Swaps in a minibinder against a type VI secretion system domain-containing protein

The starting design was a helical minibinder of 66 residues, modelled against a type VI secretion system domain-containing protein from Gammaproteobacteria. All structures and binding outcomes here were predicted by computation, not measured.

Target, possibly one domain of the protein: AQGGRARFFWQFALARLCFVAKKYELAKAQLETLDQTLQESGLHAWEPDLALGVLHLLHSCCELLPQNHVVRERKEEIYRRLCHLDLEVVLE

Starting design: MRRVEGMSRRERRRYAKRELIELAYYLKPSDEEKYEEIKEEIDEEDDPEELLDVFMKYQDEIEEVL

Predicted starting complex, target first:
């Protein structure tokens, strides 16, 4: 069976479960993998709501983890990507 | 997309139970008895962290049928 979209959705549900259990390091690791999948597959063009969901939750994980230069830099990078995908740019 | 940030403990429990049942449903066509067993286990657990452990126990089986 296949369904790259179904497997993506299942993996995102796992990341959300990790987040609600307050396992932020684990949730972040899962979301980073999902982000890589989005970029490699181009899925964000067909499923922008999934891409926004992944990036919003990844940003939240970065806010909740201990802050250092690496985490802040990643958070800023994610923020810039959220702004690119945000509805104010897409609402044309 | 439902956002999970800022949920109370009660909201996290409800969310986790709903998500776990939906994920376990993938097993129903191939192993309805296991699906029902998982549902009973989910119903018995109230802590979101423990509900994650339930998911992790069955993860490989669910992944096989995706």
């Amino acid at each position: 069976a296949q369904g790259g979209r179904a497997r993506f959705f299942w993996q995102f549900a796992l990341a959300r479960l990790c987040f609600v259990a307050k396992k932020y390091e684990l949730a972040k690791a899962q979301l980073e993998t999902l982000d890589q999948t989005l970029q490699e597959s181009g899925l964000h063009a067909w499923e922008p709501d999934l891409a926004l969901g992944v990036l919003h939750l990844l940003h939240s994980c970065c806010e909740l983890l201990p802050q250092n230069h690496v985490v802040r830099e990643r958070k800023e990078e994610i923020y810039r990507r959220l702004c690119h995908l945000d509805l104010e740019v897409v609402l044309e | 997309m439902r956002r999970v940030e800022g949920m109370s403990r009660r909201e996290r429990r409800r969310y986790a139970k709903r998500e776990l049942i939906e994920l376990a449903y993938y097993l129903k066509p191939s192993d309805e008895e296991k699906y029902e067993e998982i549902k009973e286990e989910i119903d018995e657990e109230d802590d979101p962290e423990e509900l994650l452990d339930v998911f992790m126990k069955y993860q490989d089986e669910i992944e096989e049928v995706l």

The binder's first and third helices lay along a largely nonpolar helical face of the target. Leu20, Leu23, Leu52 and Phe55 covered the stretch from target Trp10 to Ala21, while Glu19 and Glu49 formed salt bridges with target Arg16 and Lys23. The N-terminal loop reached target Phe19, His56 and Ser60. Residues belong to the binder unless marked as the target's, and each mutant was made from the best design so far, called the parent.

1. Leu20→Arg/Leu52→Pro/Gln59→Tyr replaced two leucines resting on target Leu17 and a glutamine grazing target Trp10. Predicted binding was greatly diminished, and no reliable pose emerged. A charge on the nonpolar face and a proline inside the third helix were both plausible causes.

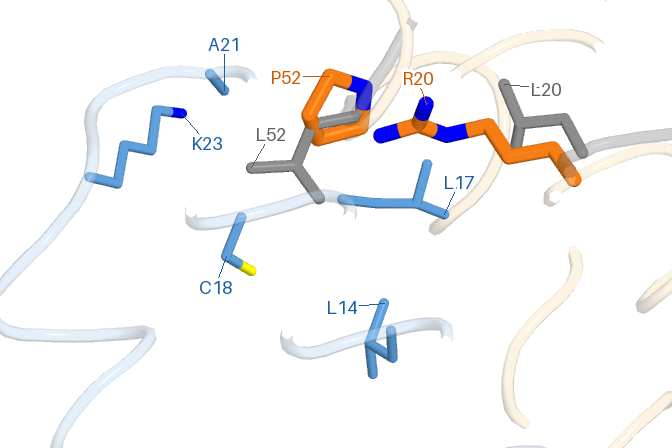
Leu52→Pro and Leu20→Arg are shown near target Leu17, Cys18 and Ala21, with old side chains gray, new ones orange and target residues blue. Dashes in these pictures mark polar contacts in a single prediction; the text counts only contacts that most of the models share.

2. Glu5→Ile/Gly6→Ala/Arg12→Lys/Leu20→Phe changed residues touching target Phe19 and Ser60 (Glu5), Val20 (Arg12) and Leu17 (Leu20), plus a free loop glycine. Predicted affinity went up, making this the parent. The pose shifted, with Phe20 against target Trp10 and Lys12 against target Phe19, Val20 and Leu57, while Ile5 and Ala6 made no lasting contact. Aromatic packing on the tryptophan may have helped, though no swap was isolated.

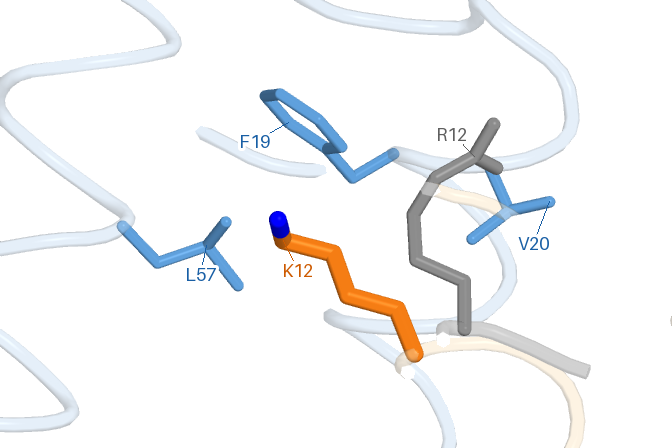
Arg12→Lys is shown near target Phe19, Val20 and Leu57, with the old binder laid onto the new pose.

3. Phe20→Glu/Glu63→Arg altered the ring on target Trp10 and a third-helix residue with a backbone hydrogen bond to target Arg7. Per the model, binding moved far downward from the parent. The binder could not be placed with confidence, perhaps because a carboxylate suited the tryptophan's broad face poorly.

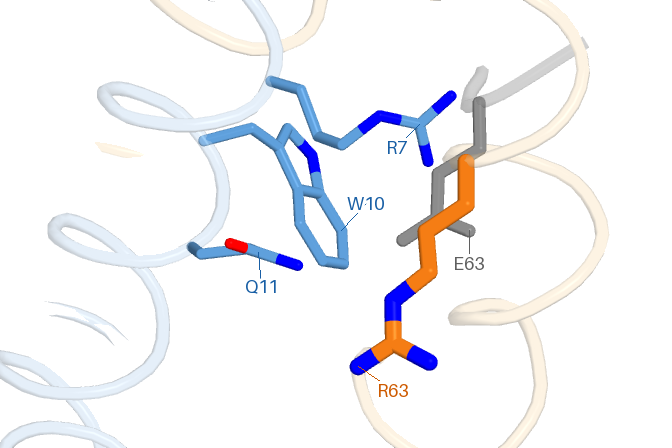
Glu63→Arg is shown beside target Arg7, Trp10 and Gln11.

4. Leu52→Phe/Glu63→Ser enlarged the leucine lying on target Leu17, Cys18 and Lys23, and shortened the glutamate by target Arg7. Modelled binding was sharply diminished, with no dependable pose. A rigid ring may have been too bulky for the leucine's place.

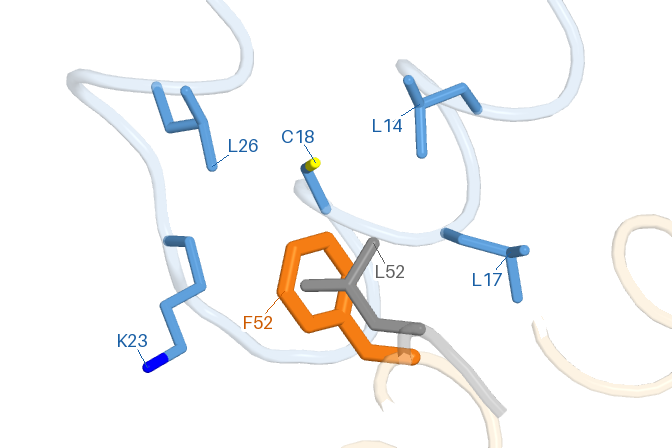
Leu52→Phe is shown near target Leu17, Cys18 and Lys23.

5. In Met1→Leu/Arg9→Lys/Phe55→Arg, Met1 had grazed target Asp86, Arg9 had hydrogen-bonded to target Phe19 and Tyr24, and Phe55 had covered target Trp10, Ala13, Leu14 and Leu17. Predicted affinity went down. In a shifted pose, Leu1 met target His56, Lys9 came free, and Arg55 bonded to the backbone of target Trp10 but left Ala13. That bond probably did not repay putting a charge on a nonpolar patch.

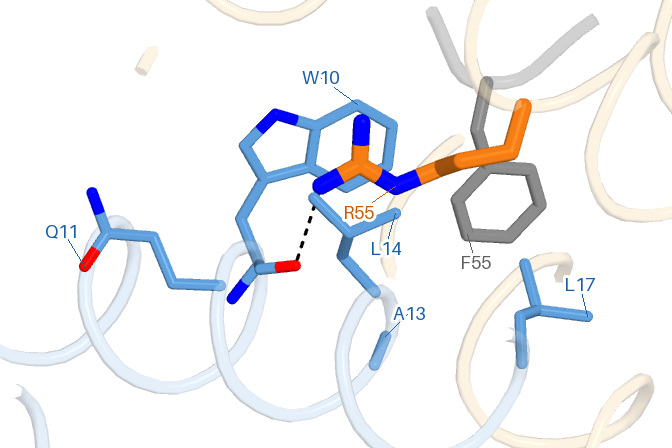
Phe55→Arg is shown against target Trp10, Ala13, Leu14 and Leu17.

6. Met7→Thr/Arg9→Met/Ala16→Leu/Leu66→Tyr changed residues lying, respectively, by target Arg16, Tyr24, Ala13 and the Ala6–Arg7 pair. Computed binding moved steeply downward, and the pose was uncertain. Crowding at position 16 or loss of the Arg9 hydrogen bonds could have contributed.

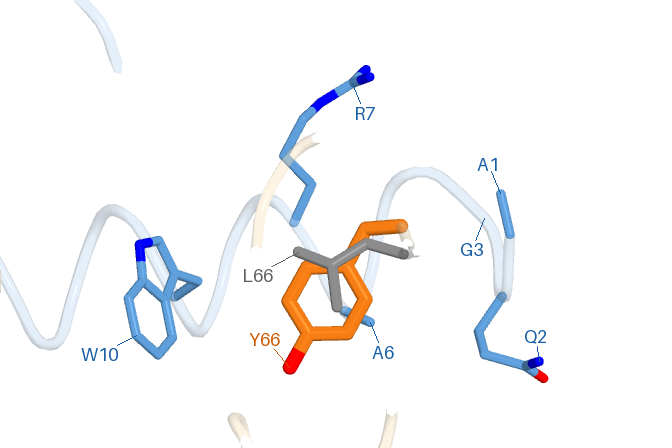
Leu66→Tyr is shown near target Ala6, Arg7 and Trp10.

7. Arg3→Lys/Glu19→Asn involved a loop arginine that only brushed target Val89 and a first-helix glutamate that brushed target Phe9 and Ala13. Predicted binding was greatly diminished, leaving no trustworthy pose. Such faint contacts did not explain so large a loss.

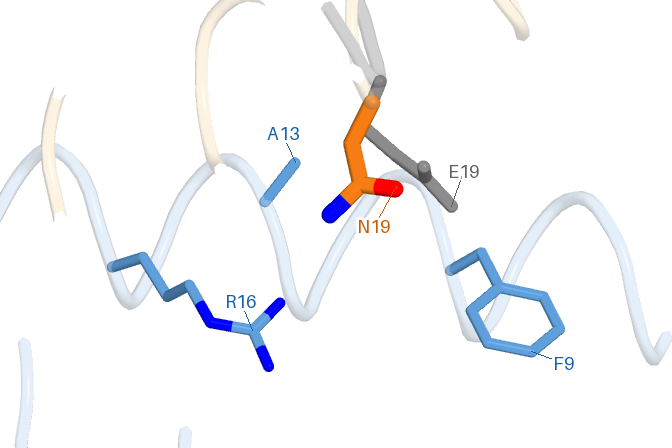
Glu19→Asn is shown with target Phe9, Ala13 and Arg16.

8. Met1→Phe/Arg3→Ser/Glu19→Ala/Glu63→Tyr changed the same two residues, along with Met1 near target Asp86 and Glu63 at target Arg7. Predicted affinity went far down, and no pose was convincing. Removing Glu19 again might have weakened attraction to nearby target Arg16, but Arg3 was also lost both times.

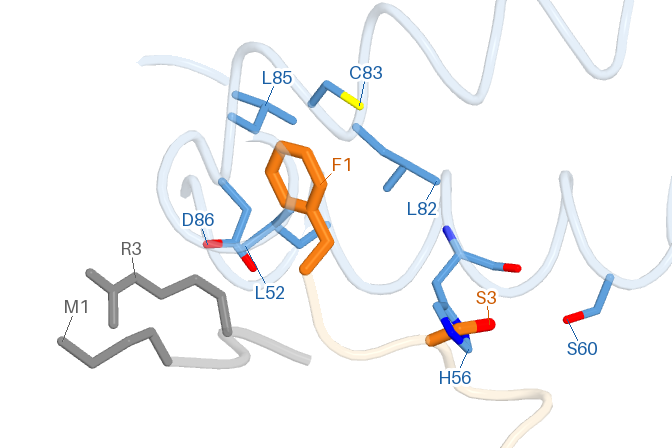
Met1→Phe and Arg3→Ser are shown near target Leu52, His56 and Asp86, with the mutant laid onto the parent's pose.

9. Val4→Leu/Leu23→Tyr/Pro48→Phe enlarged residues touching target Leu52 and His56 (Val4), target Ala6, Phe9 and Trp10 (Leu23), and target Val20 and Ala21 (Pro48). Per the model, binding moved downward. Leu4 settled on target Arg16, Phe19 and Val20, Tyr23 bonded to the backbone of target Phe9, and Phe48 added target Leu17. The extra bulk may have driven the accompanying shift in pose, in which Arg9 lost its hydrogen bonds.

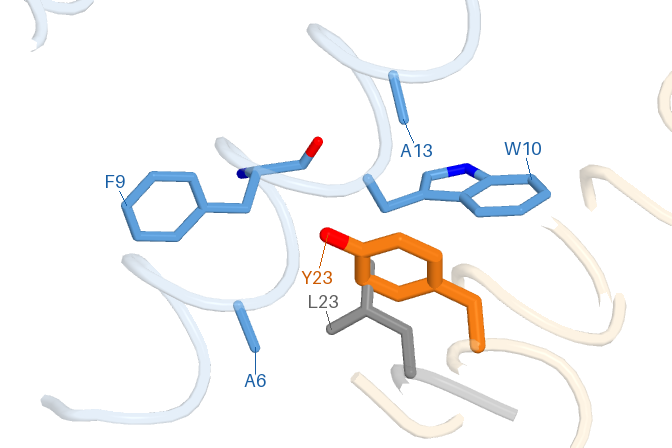
Leu23→Tyr is shown among target Ala6, Phe9, Trp10 and Ala13.

10. Val4→Phe/Ile5→Glu/Gln59→Asn replaced the valine on target Leu52 and His56, an unengaged isoleucine, and the glutamine against target Trp10. Predicted binding was enhanced, and this mutant became the parent. Phe4 lay on target Arg16 and Leu57, the restored Glu5 met target His56, and Asn59 hydrogen-bonded to target Trp10. Glu19 also regained its salt bridge with target Arg16. Better loop anchoring and the added polar pairings probably shared the credit.

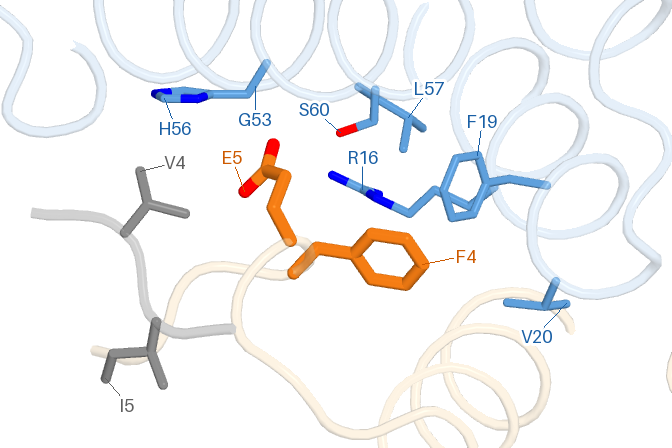
Val4→Phe and Ile5→Glu are shown near target Arg16, His56 and Leu57, with the old binder laid onto the new pose.

11. In Arg3→Lys/Ala24→Gly/Leu51→Val/Leu66→Phe, the first two residues had skimmed target His56 and Trp10, Leu51 had touched target Leu17, and Leu66 had covered target Ala6, Arg7 and Trp10. Predicted affinity went down sharply. The pose shifted, positions 3, 24 and 51 disengaged, and Phe66 made only a backbone hydrogen bond to target Arg7. Lost leucine packing and a helix-loosening glycine were likely contributors.

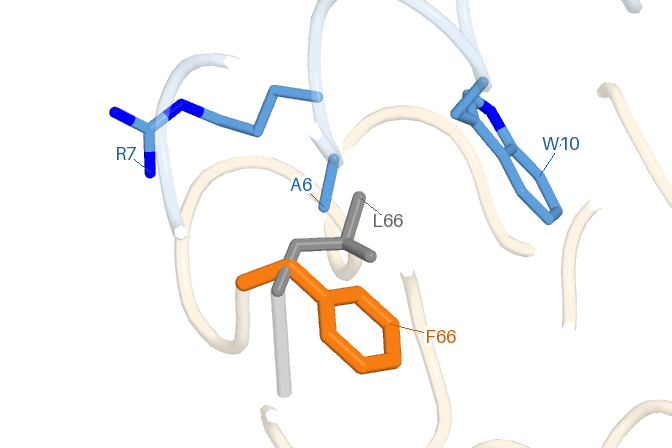
Leu66→Phe is shown beside target Ala6, Arg7 and Trp10.

12. Phe4→Ala/Pro48→Glu/Glu49→Arg/Leu51→Met removed the ring on target Arg16 and Leu57, and changed third-helix residues touching target Val20, Ala21, Lys23 and Leu17. Modelled binding moved far downward, without a credible pose. Arg49 would have faced target Lys23 with a like charge in place of a salt bridge, though lost nonpolar packing could have mattered as much.

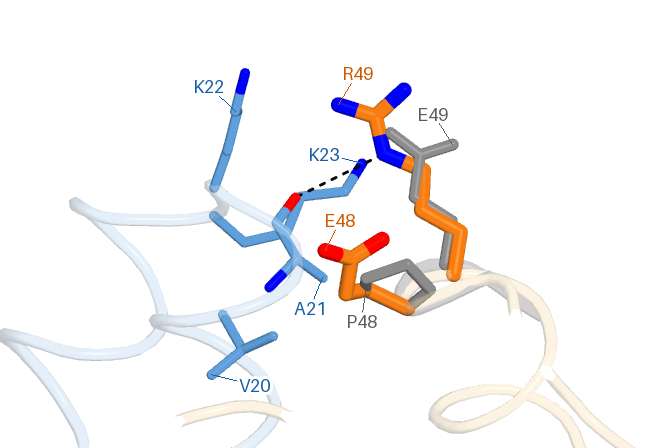
Pro48→Glu and Glu49→Arg are shown near target Val20, Ala21, Lys22 and Lys23.

13. Arg9→Glu/Asp46→Glu reversed the charge of a loop arginine lying against target Lys22 and lengthened an aspartate with no lasting target contact. Computed binding was enhanced, and both swaps were carried forward. Glu9 formed a salt bridge with target Lys22, while Glu46 stayed clear of the target. Elsewhere, Phe4 gained target Val20 and Glu5 gained target Ser60. Turning repulsion into attraction was the likeliest explanation.

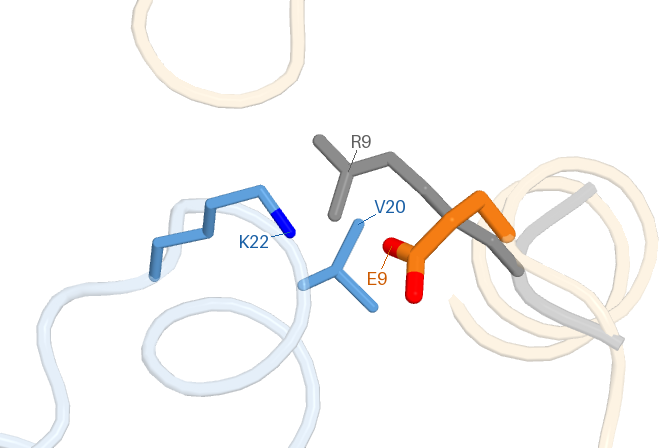
Arg9→Glu is shown with target Val20 and Lys22.

14. Arg3→Phe/Phe20→Leu changed the arginine on target His56 and returned the residue on target Trp10 to leucine. Predicted affinity went down. Phe3 spread over target Leu52, Gly53 and His56, and Leu20 still touched target Trp10, but the Glu9 salt bridge disappeared. That loss, or the smaller surface offered to the tryptophan, may have outweighed the new loop packing.

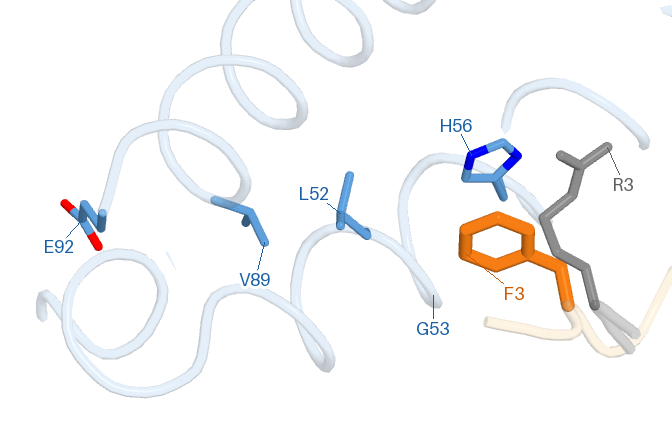
Arg3→Phe is shown near target Leu52, Gly53 and His56.

15. In Arg3→Thr/Glu19→Tyr/Leu23→Tyr/Leu52→Phe, Arg3 had touched target His56, Glu19 had paired with target Arg16, and the leucines had covered target Phe9, Trp10, Leu17 and Cys18. Per the model, binding moved far downward. Thr3 and Tyr23 kept the old contacts, but Tyr19 lost the salt bridge and Phe52 left target Leu17 while reaching target Lys23 and Leu26. Glu9 also lost its pairing. The rings were probably poor substitutes for a matched charge and a fitted leucine.

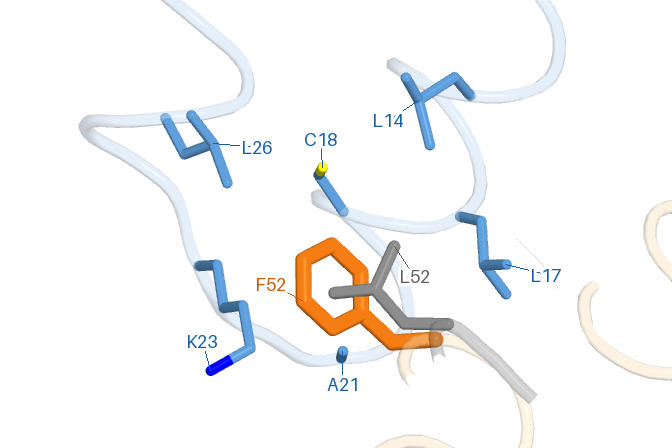
Leu52→Phe is shown among target Leu17, Cys18, Lys23 and Leu26.

16. Arg3→Phe/Glu32→Pro/Pro48→Leu altered the arginine on target His56, a second-helix glutamate outside the interface, and the proline on target Val20 and Ala21. Predicted binding was greatly diminished. Leu48 kept the proline's partners, but Phe3 came free and Glu5 left target His56 and Ser60. Adding a proline to one helix and removing one near the start of another may have disturbed the binder's shape.

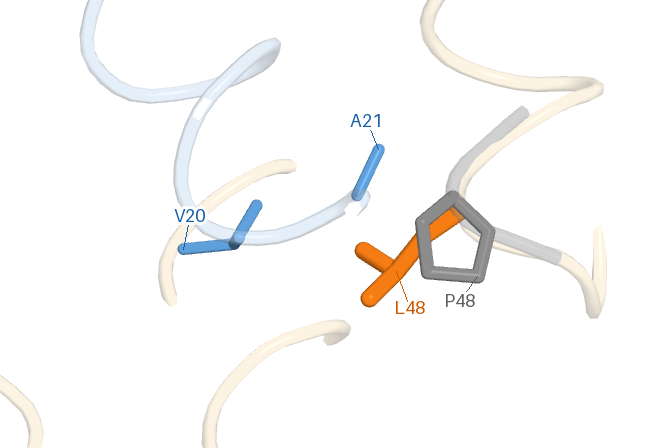
Pro48→Leu is shown against target Val20 and Ala21.

17. Pro48→Leu/Phe55→His changed that same proline and the ring spanning target Trp10, Ala13, Leu14 and Leu17. Predicted affinity went far down. Leu48 again held the old contacts, His55 bonded to the backbone of target Trp10 but left Ala13, and the Glu9 salt bridge was lost. As with arginine earlier, a polar side chain at position 55 seemed ill suited to this patch.

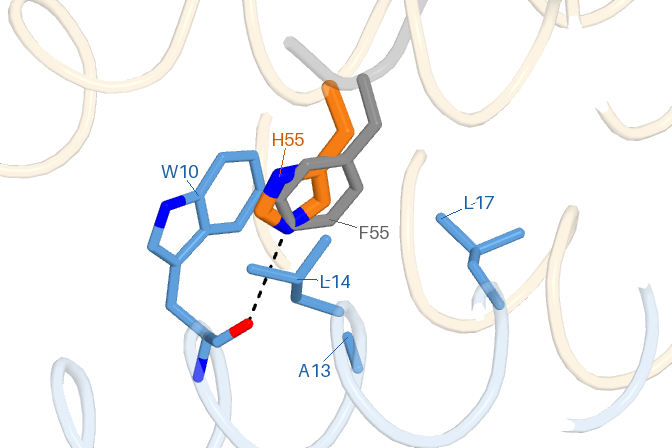
Phe55→His is shown against target Trp10, Ala13, Leu14 and Leu17.

18. Arg3→Phe/Ala16→Thr/Pro48→Leu combined the swaps at target His56 and at target Val20 and Ala21 with one at an alanine skimming target Leu17 and Val20. Modelled binding moved steeply downward. Phe3 covered target Leu52, Gly53 and His56, and Thr16 met target Leu17, but Leu48 kept only target Val20 and Glu9 lost its salt bridge. Larger residues at positions 16 and 48 may have prevented close seating.

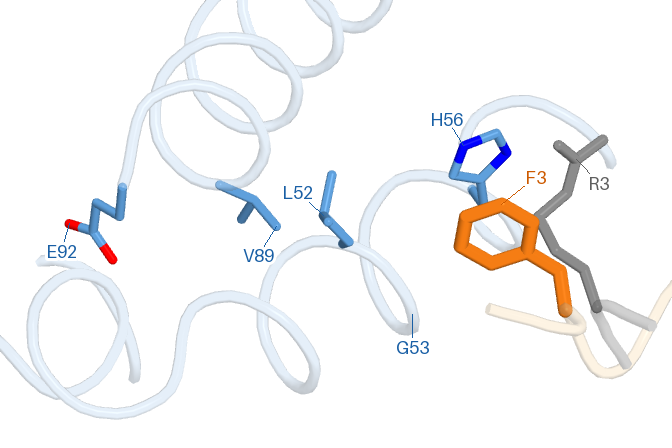
Arg3→Phe is shown beside target Leu52, Gly53 and His56.

19. Arg3→Leu/Arg13→Asp/Glu63→Trp changed residues that had, respectively, rested on target His56, grazed target Val20 and made a backbone hydrogen bond to target Arg7. Predicted binding was roughly preserved, and the parent was kept. All those contacts persisted, and Trp63 added packing on target Arg7 and Trp10, while Glu5 left target Ser60. These positions probably lay far enough toward the rim to accept the swaps with little net effect.

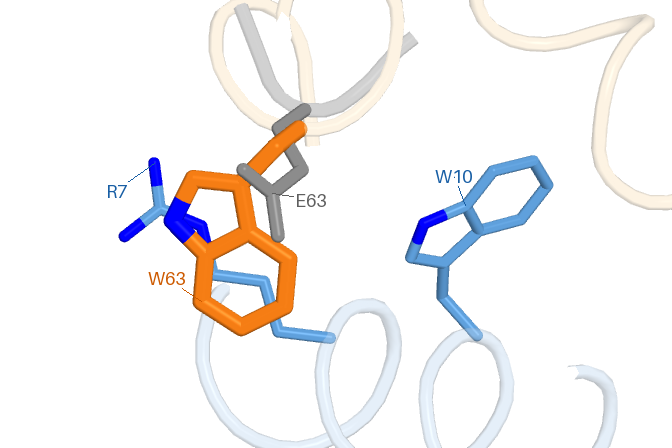
Glu63→Trp is shown with target Arg7 and Trp10.

The best design overall was mutant 13, which had a confidently modelled interface and was predicted to bind far better than the start. It accumulated Val4→Phe/Gly6→Ala/Arg9→Glu/Arg12→Lys/Leu20→Phe/Asp46→Glu/Gln59→Asn.

Final design: MRRFEAMSEREKRRYAKREFIELAYYLKPSDEEKYEEIKEEIDEEEDPEELLDVFMKYNDEIEEVL

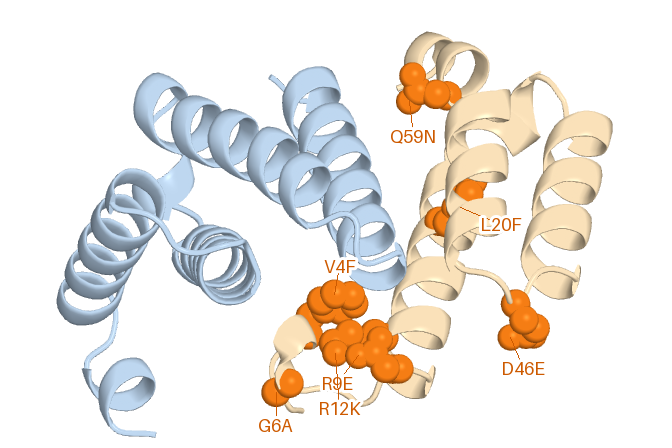
The final complex is shown with the target pale blue, the binder pale orange and side chains that differ from the start as orange spheres.

The predictions favored a nonpolar core fitted to target Trp10, Ala13, Leu14 and Leu17. Phe55 spanned that patch, and Leu51 and Leu52 covered target Leu17. Phe20, Leu23, Ile62 and Leu66 surrounded target Trp10, with Asn59 supplying a hydrogen bond. Compact Pro48 suited target Val20 and Ala21, while aromatic Phe4 tied the loop to target Arg16, Phe19, Val20 and Leu57. Around this core, the predictions favored acids facing the target's bases: Glu9 with target Lys22, Glu19 with target Arg16, and Glu49 with target Lys23.

They disfavored mutants with a charge at position 20, a polar residue at 55, proline or phenylalanine at 52, tyrosine at 23, or any tested replacement of Glu19 or Pro48. Extra packing at rim positions 3 and 63 brought no predicted gain. Because every mutant combined swaps, these preferences were inferences, firmest where the same pattern recurred.